Reading the interface between a nanobody and a SirA-like protein

The starting design is a 125-residue nanobody that sits against a helix and a neighboring strand of its target, a SirA-like protein from Gammaproteobacteria. All structures and outcomes here are predictions from a model, and none has been checked at the bench.

Target sequence: MIIAKTIDAKGLSCPLPLLKAKQGLHQIDAGECVEVLATDAGSVRDFHAFVALTAHVMVEFLEHQDHYRYVIQKA

Starting nanobody: QVQLQESGGGLVQPGGSLRLSCAASGLTSRTLAMGWFRQAPGKEREFVAMILRHIDITDYADSVKGRFTISRDNGKNTVYLQMDSLKPEDTAVYYCAALVRYRRGRARPSDVDSWGQGTQVTVSS

Structure prediction before any mutation:
């Protein structure tokens, strides 16, 4: 698993964490991953729904005490 | 240690129904979805259905859409597969799976980190 880009979106509200993730995915090669850190609870639905509407792969979702971590592999 | 216990398999006539259950214990925070794969003799293990753990999104293999329904019990880490309008080609060992990757439309065995022991479903006249 190669994380080509890490996006710190902690403190940002919807839709900003997802928009930054989309921008990051655009900047990397297929097969590489973006890592996104977020605190907005709405991001959980946003990121899972986003992956469901694309060919990208959610390779990790972790709920920590103070943030969420998403790792998305570009198709 | 993730443990998956299937139940509900059996012999049924074409057009019949079965409901499979999978009770999970020890699921980790890495588990993104639970689902079902099946393997007929001499064939590769193939995706059947899955449901995301954290939101209500389901995916199905094309061969079972409209006939099978996956659901879960939010409080008990249990998933169910309702299989209606069964056909002889549905005959297989059905495996419960805990998936650590989510890809739209088609999960692969490589997305699974834990398997159940399997339950036999036989559809025959």
């Amino acid at each position: 698993m190669i994380i080509a880009k890490t996006i710190d979106a902690k403190g940002l509200s919807c839709p900003l964490p997802l928009l930054k993730a989309k921008q990051g995915l655009h900047q990397i090669d297929a097969g590489e991953c973006v890592e996104v850190l977020a605190t907005d609870a709405g991001s959980v639905r946003d990121f899972h729904a986003f992956v469901a509407l694309t060919a990208h792969v959610m390779v990790e979702f972790l709920e920590h005490q103070d943030h969420y971590r998403y790792v998305i592999q570009k198709a | 240690q993730v443990q998956l216990q299937e139940s509900g398999g059996g012999l049924v006539q074409p057009g019949g129904s079965l409901r499979l259950s999978c009770a999970a214990s020890g699921l980790t925070s890495r588990t993104l979805a639970m689902g079902w794969f099946r393997q007929a003799p001499g064939k590769e293990r193939e995706f059947v259905a899955m449901i995301l753990r954290h939101i209500d999104i389901t995916d199905y293999a094309d061969s079972v859409k409209g006939r099978f329904t996956i659901s879960r019990d939010n409080g008990k880490n249990t998933v169910y597969l309702q299989m209606d309008s069964l056909k002889p080609e549905d005959t297989a060992v059905y495996y419960c799976a805990a998936l650590v990757r989510y890809r739209r439309g088609r999960a692969r065995p490589s997305d699974v980190d834990s398997w159940g022991q399997g339950t036999q479903v036989t559809v025959s006249s």

Residues are numbered sequentially along each chain, with no antibody scheme. In the nanobody's CDR1, Leu32 rests against the target's strand residues Met58 and Phe61. In CDR2, His54 meets target His48 and Phe61, while Ile55 and Ile57 lie along the helix. CDR3, from Arg101 to Arg104, spans helix and strand. Every mutation is in the nanobody, and each variant is built on and compared with the current lead, at first the starting design.

1. What happens when I55R puts a charge into CDR2? The variant ranks worse. Ile55 lies against Arg45 and His48 of the target helix, and with arginine the model cannot place the nanobody reliably. A positive side chain beside the target's own Arg45 is a plausible cause.

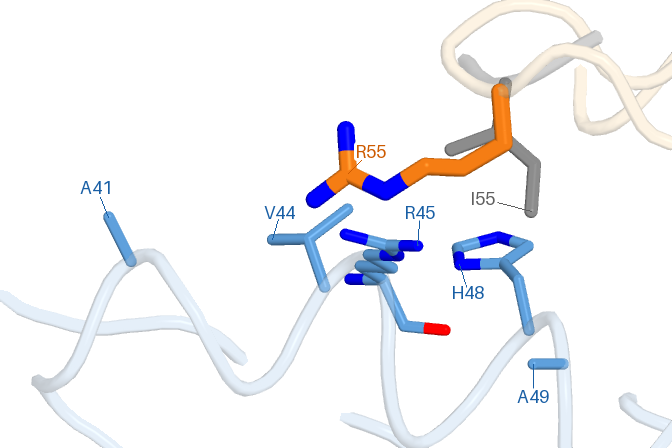
The I55R mutation near target Arg45, His48 and Ala49, with the old side chain gray, the new one orange and target residues blue. Throughout, dashed lines are the polar contacts of just the one model drawn; the text follows the consensus of the predictions, so the two can differ.

2. How does CDR3 respond to R101Y with Y102V? The calculation disfavors the pair. Arg101 had touched target Val59, while Tyr102 had covered Val51 and Ala52 and formed a backbone hydrogen bond with Met58. No dependable binding arrangement emerges, and this variant cannot tell us which mutation is responsible.

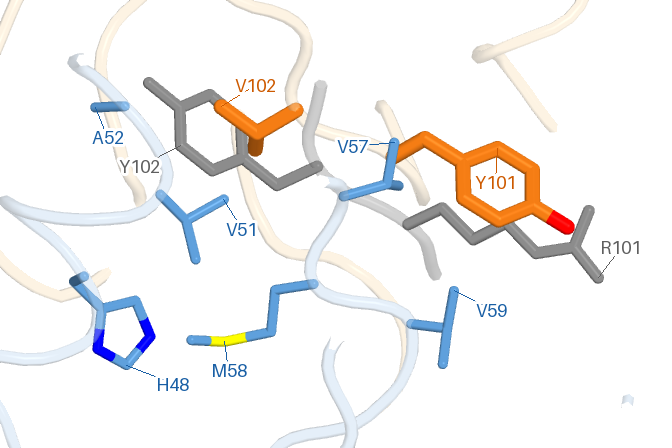
R101Y and Y102V with target Val51, Ala52, Met58 and Val59.

3. What about H54I in CDR2 together with R104G in CDR3? This variant ranks better and becomes the current lead. Ile54 keeps the histidine's partners, target His48 and Phe61, with a wholly nonpolar surface. Gly104 gives up the arginine's contact with Ala52 and gains a backbone hydrogen bond to Thr54 in the target's loop. Glycine's flexibility may allow that approach, but either mutation could account for the gain.

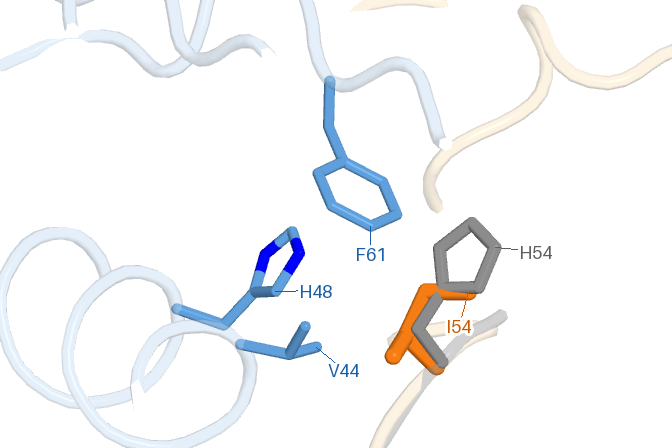
H54I beside target Val44, His48 and Phe61.

4. Where do R30Y and G104D take the design? It ranks worse. In CDR1, Arg30 had formed a salt bridge with target Glu60, and Tyr30 leans on Leu62 instead. Asp104 keeps the backbone bond to Thr54 and also touches Ala52, Leu53 and Thr54. Losing the charge pair could be costly, as could pressing a carboxylate against a largely nonpolar patch.

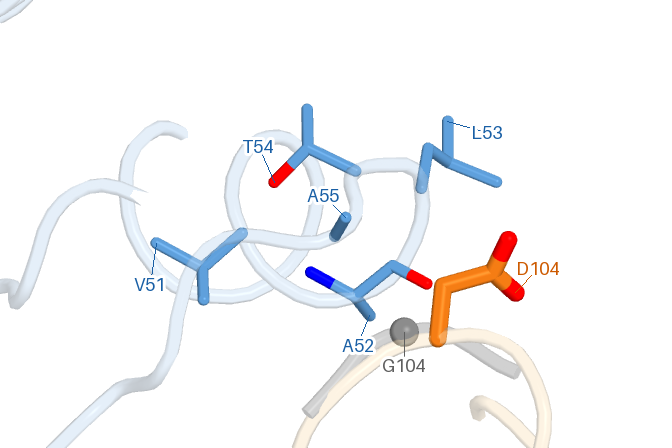
G104D with target Ala52, Leu53 and Thr54.

5. What does Y102V do by itself? The model finds binding far less likely. In the current lead, Tyr102 hydrogen-bonds to target His48, nestles against His48, Val51, Ala52 and Met58, and pairs its backbone with Met58. With valine, the complex has no well-defined arrangement. Valine presumably lacks the reach to link helix and strand, and it has no hydroxyl to offer.

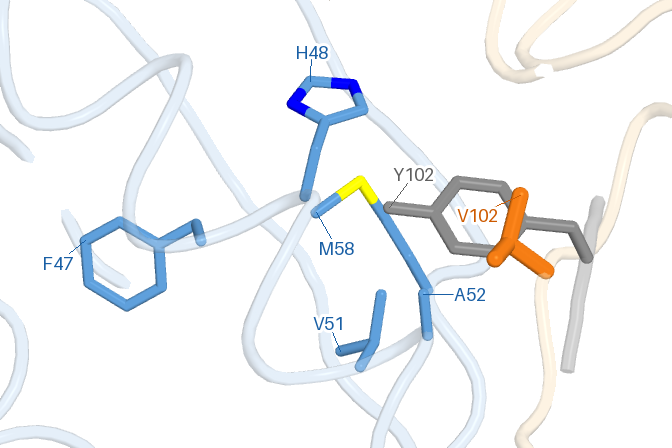
Y102V among target His48, Val51, Ala52 and Met58.

6. How do L32P and R101E fare together? They rank far worse. Leu32 had contacted target Met58 and Phe61, and Arg101 had lain against Val57, but now the nanobody's position is uncertain. Proline may distort CDR1, and glutamate reverses a charge near a strand that carries Glu60. The two effects cannot be separated.

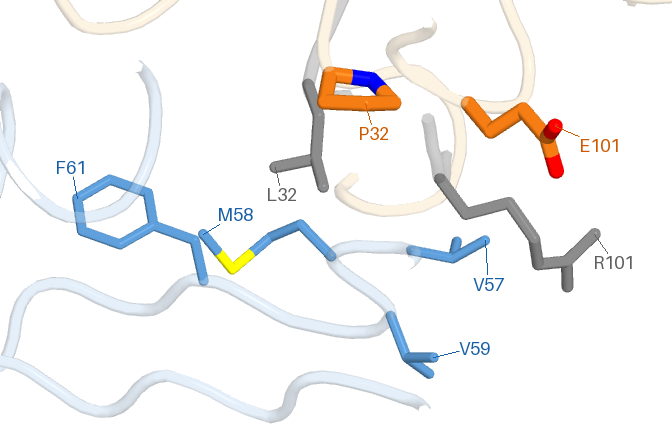
L32P and R101E along target Val57, Met58, Val59 and Phe61.

7. And if the only mutation is R101P? This is disfavored by the calculation. Where Arg101 rested on target Val57, proline only grazes Val57, Met58 and Val59. Other CDR3 contacts go too: Tyr102 leaves Ala52, and Gly104 loses its backbone bond to Thr54. Those losses suggest that proline's rigid ring shifts the loop.

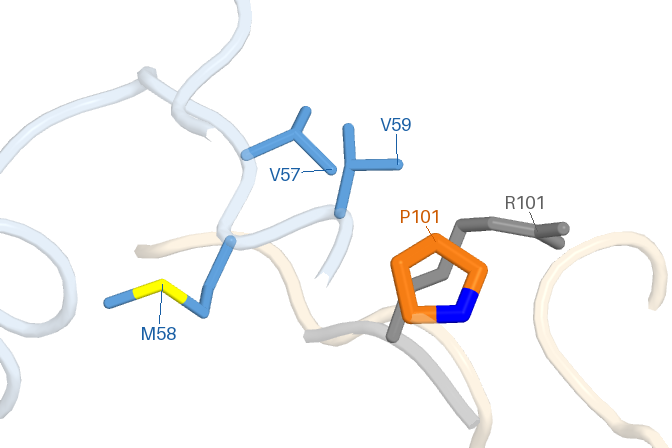
R101P next to target Val57, Met58 and Val59.

8. What comes of two aromatic rings in CDR1, through S29F and L32Y? The variant is much less likely to bind, by the model. Ser29 had only brushed target Phe61 and Leu62, while Leu32 sat against Met58 and Phe61. The prediction no longer settles on a placement. Crowding along the strand is possible, though neither ring is tried alone.

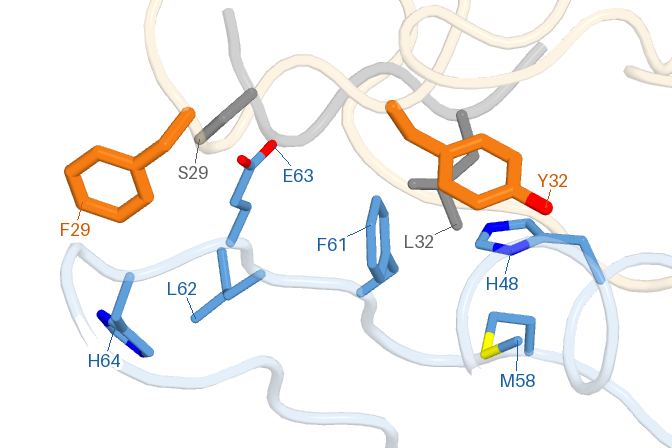
S29F and L32Y near target Met58, Phe61 and Leu62.

9. How does the smaller step of L32V turn out? It ranks far worse. Valine is still hydrophobic, yet the model cannot dock this variant with confidence. It is a carbon shorter than leucine and branches closer to the backbone, so the contact with target Met58 and Phe61 appears to depend on length and shape as well as greasiness.

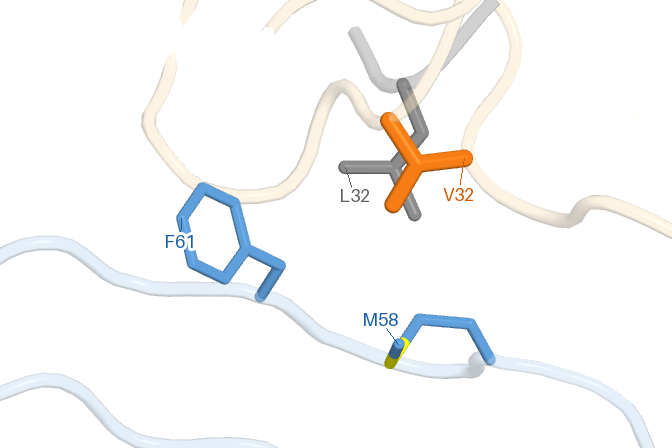
L32V facing target Met58 and Phe61.

10. What follows when R103S shortens a CDR3 side chain? The calculation favors it, and it becomes the current lead. Arg103 had touched target Val57, and serine touches both Val57 and Ala55. Next door, Gly104 gains a backbone hydrogen bond to Val51. A small residue may let CDR3 settle closer to the end of the helix.

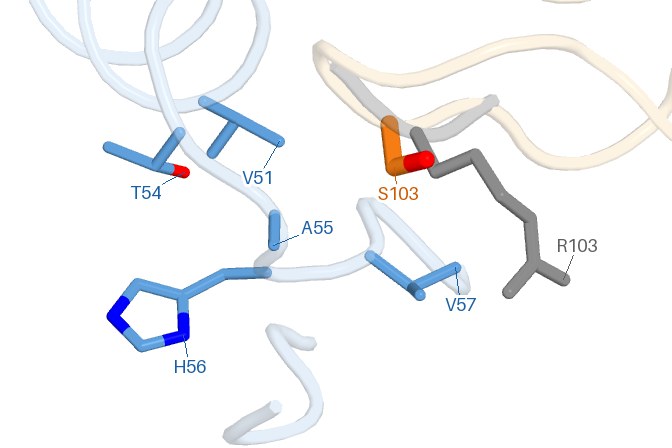
R103S with target Val51, Ala55 and Val57.

11. What is the effect of I54Y in CDR2? The variant ranks better and takes over as the current lead. Tyr54 meets the same target residues as Ile54 did, His48 and Phe61, so no new partner explains the gain. A broad aromatic face may simply fit those two rings better than a branched aliphatic chain does.

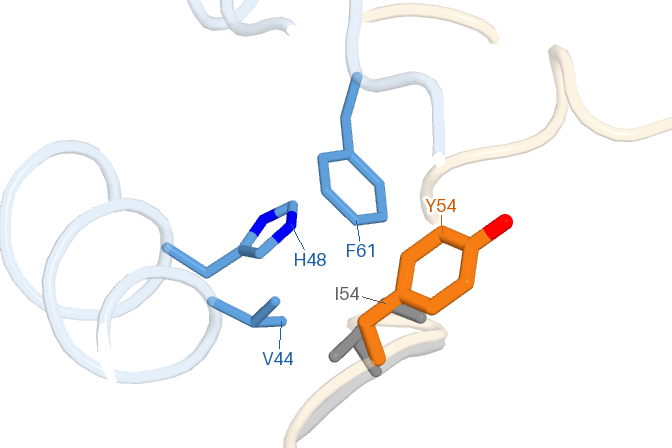
I54Y alongside target Val44, His48 and Phe61.

12. How do T31I in CDR1 and I57V in CDR2 compare? Binding becomes more likely in the model, and both mutations are carried forward. Position 31 makes no lasting target contact before or after. Ile57 had touched target Ala49 and Ala52, whereas Val57 of the nanobody just skims Ala52. Meanwhile, Tyr102 gains a hydrogen bond to the backbone of His48. A small shift in seating may be involved, but neither mutation can claim it alone.

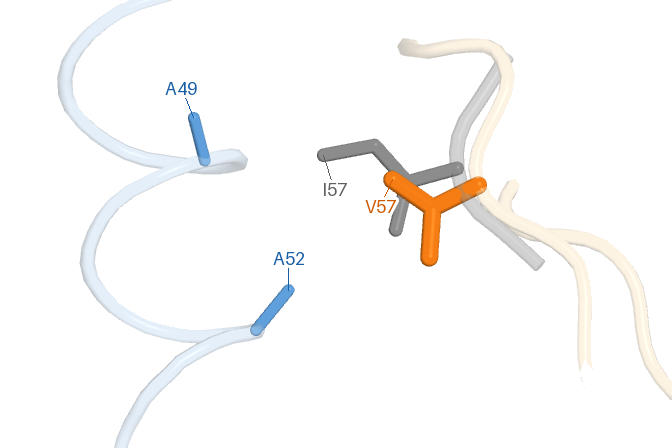
I57V opposite target Ala49 and Ala52.

13. What happens with Y102R, another long side chain that can form hydrogen bonds? The calculation strongly disfavors it. Tyr102 had bonded to both the side chain and backbone of target His48 while contacting Val51, Ala52 and Met58. Arginine yields no trustworthy arrangement. Taken with the valine result, this suggests that neither length nor hydrophobicity alone replaces tyrosine's ring and hydroxyl.

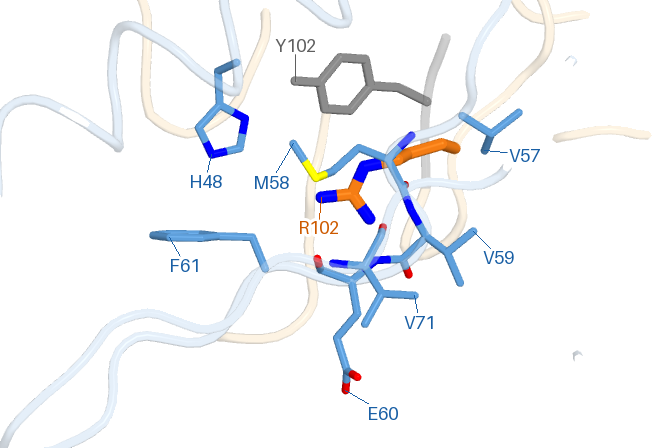
Y102R, laid onto the earlier design's pose, near target His48, Met58 and Phe61.

14. What do Y54E and S103M do in combination? The variant ranks far worse. Glu54 still touches target His48 and Phe61, and Met103 still touches Val57 as serine did, so the contacts do not explain the drop. A charge against Phe61 or extra bulk at position 103 might each contribute.

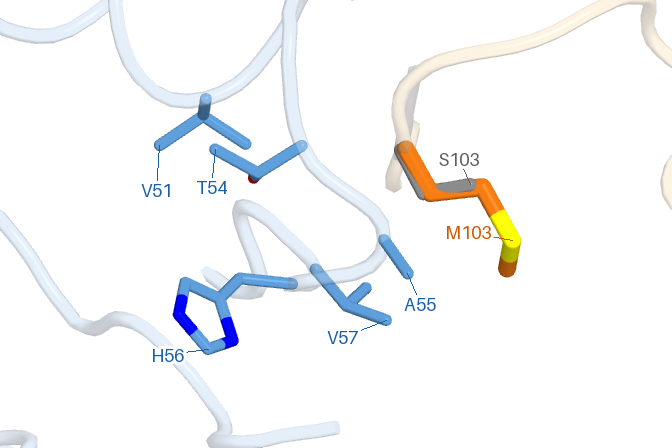
S103M near target Ala55, His56 and Val57.

15. How is S103I received on its own? Predicted binding is far less likely. Serine's contact with target Val57 gives way to a complex the model cannot resolve. Since the longer arginine and methionine both allowed a defined arrangement, size alone seems an incomplete explanation. Isoleucine's bulky branch next to the backbone may be what fits poorly.

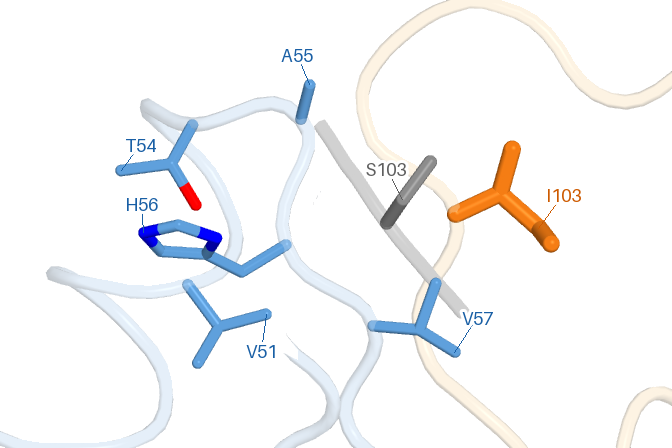
S103I, laid onto the earlier design's pose, beside target Ala55, His56 and Val57.

16. What if R101F accompanies S103I? This pair also ranks far worse than the current lead. Arg101 had stretched across target Val57 and Val59, with Ser103 against Val57, and again no reliable placement is found. Because S103I does as much by itself, we learn little about phenylalanine at position 101.

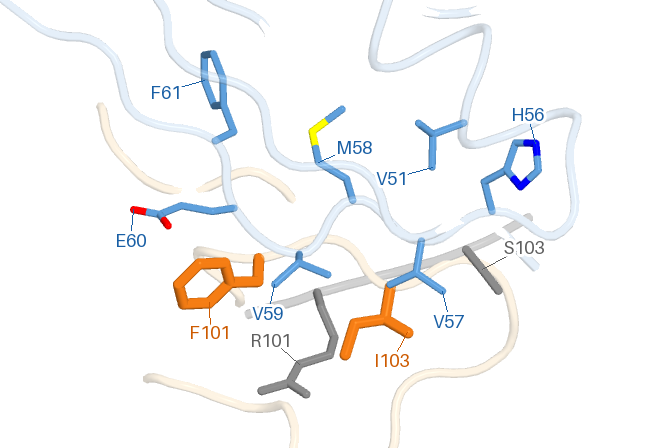
R101F and S103I along target Val57, Met58 and Val59.

17. What results from L32T with G104D? The pair is heavily disfavored by the calculation. Leu32 had met target Met58 and Phe61, and Gly104 had made backbone bonds to Val51 and Thr54, but the variant has no clear docked position. Threonine is shaped like the valine tried at position 32 and is more polar, so it could be enough to explain this. Aspartate's share is unknown.

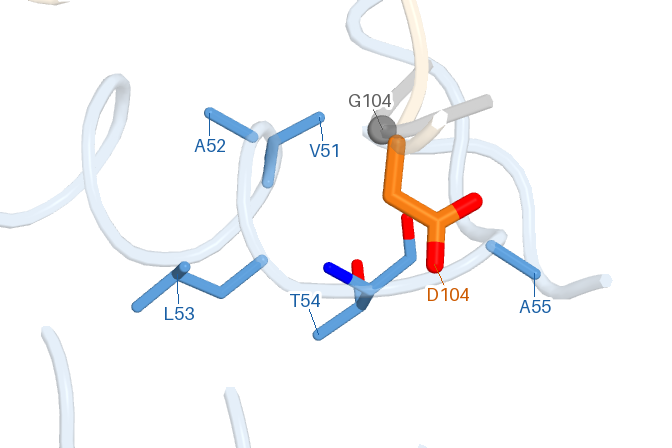
G104D near target Val51, Ala52 and Thr54.

The best design overall is variant 12, which carries T31I, H54Y, I57V, R103S and R104G. It ranks far better than the starting design, and its interface is predicted with confidence.

Final nanobody: QVQLQESGGGLVQPGGSLRLSCAASGLTSRILAMGWFRQAPGKEREFVAMILRYIDVTDYADSVKGRFTISRDNGKNTVYLQMDSLKPEDTAVYYCAALVRYSGGRARPSDVDSWGQGTQVTVSS

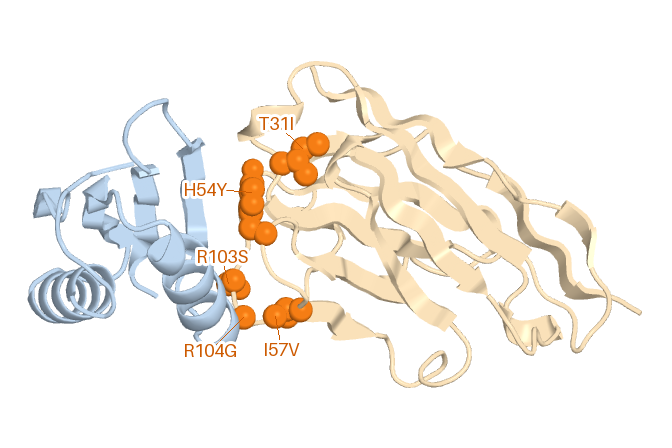
The whole final complex, with the target pale blue, the nanobody pale orange and side chains that differ from the start as orange spheres.

So what does this target want from a binder? The predictions favor a tyrosine at nanobody position 102, bridging helix and strand through hydrogen bonds to target His48, nonpolar contact with Val51, Ala52 and Met58, and a backbone bond to Met58. Around target Phe61, they favor leucine at position 32, which also reaches Met58, and tyrosine at 54, which also reaches His48. Isoleucine at 55 covers the helix at Arg45, His48 and Ala49, and arginine at 101 lies over the strand's Val57 and Val59. At the turn between helix and strand, the favored design is compact, with serine at 103 and glycine at 104, whose backbone bonds to target Val51 and Thr54.

The calculations argue against valine or arginine at 102, valine at 32, arginine at 55, proline at 101 and isoleucine at 103. Acidic residues at 54, 101 and 104 appear only in disfavored pairs, so the case against them is weaker. Throughout, the model favors side chains of the particular shape each spot takes, and staying hydrophobic is not enough.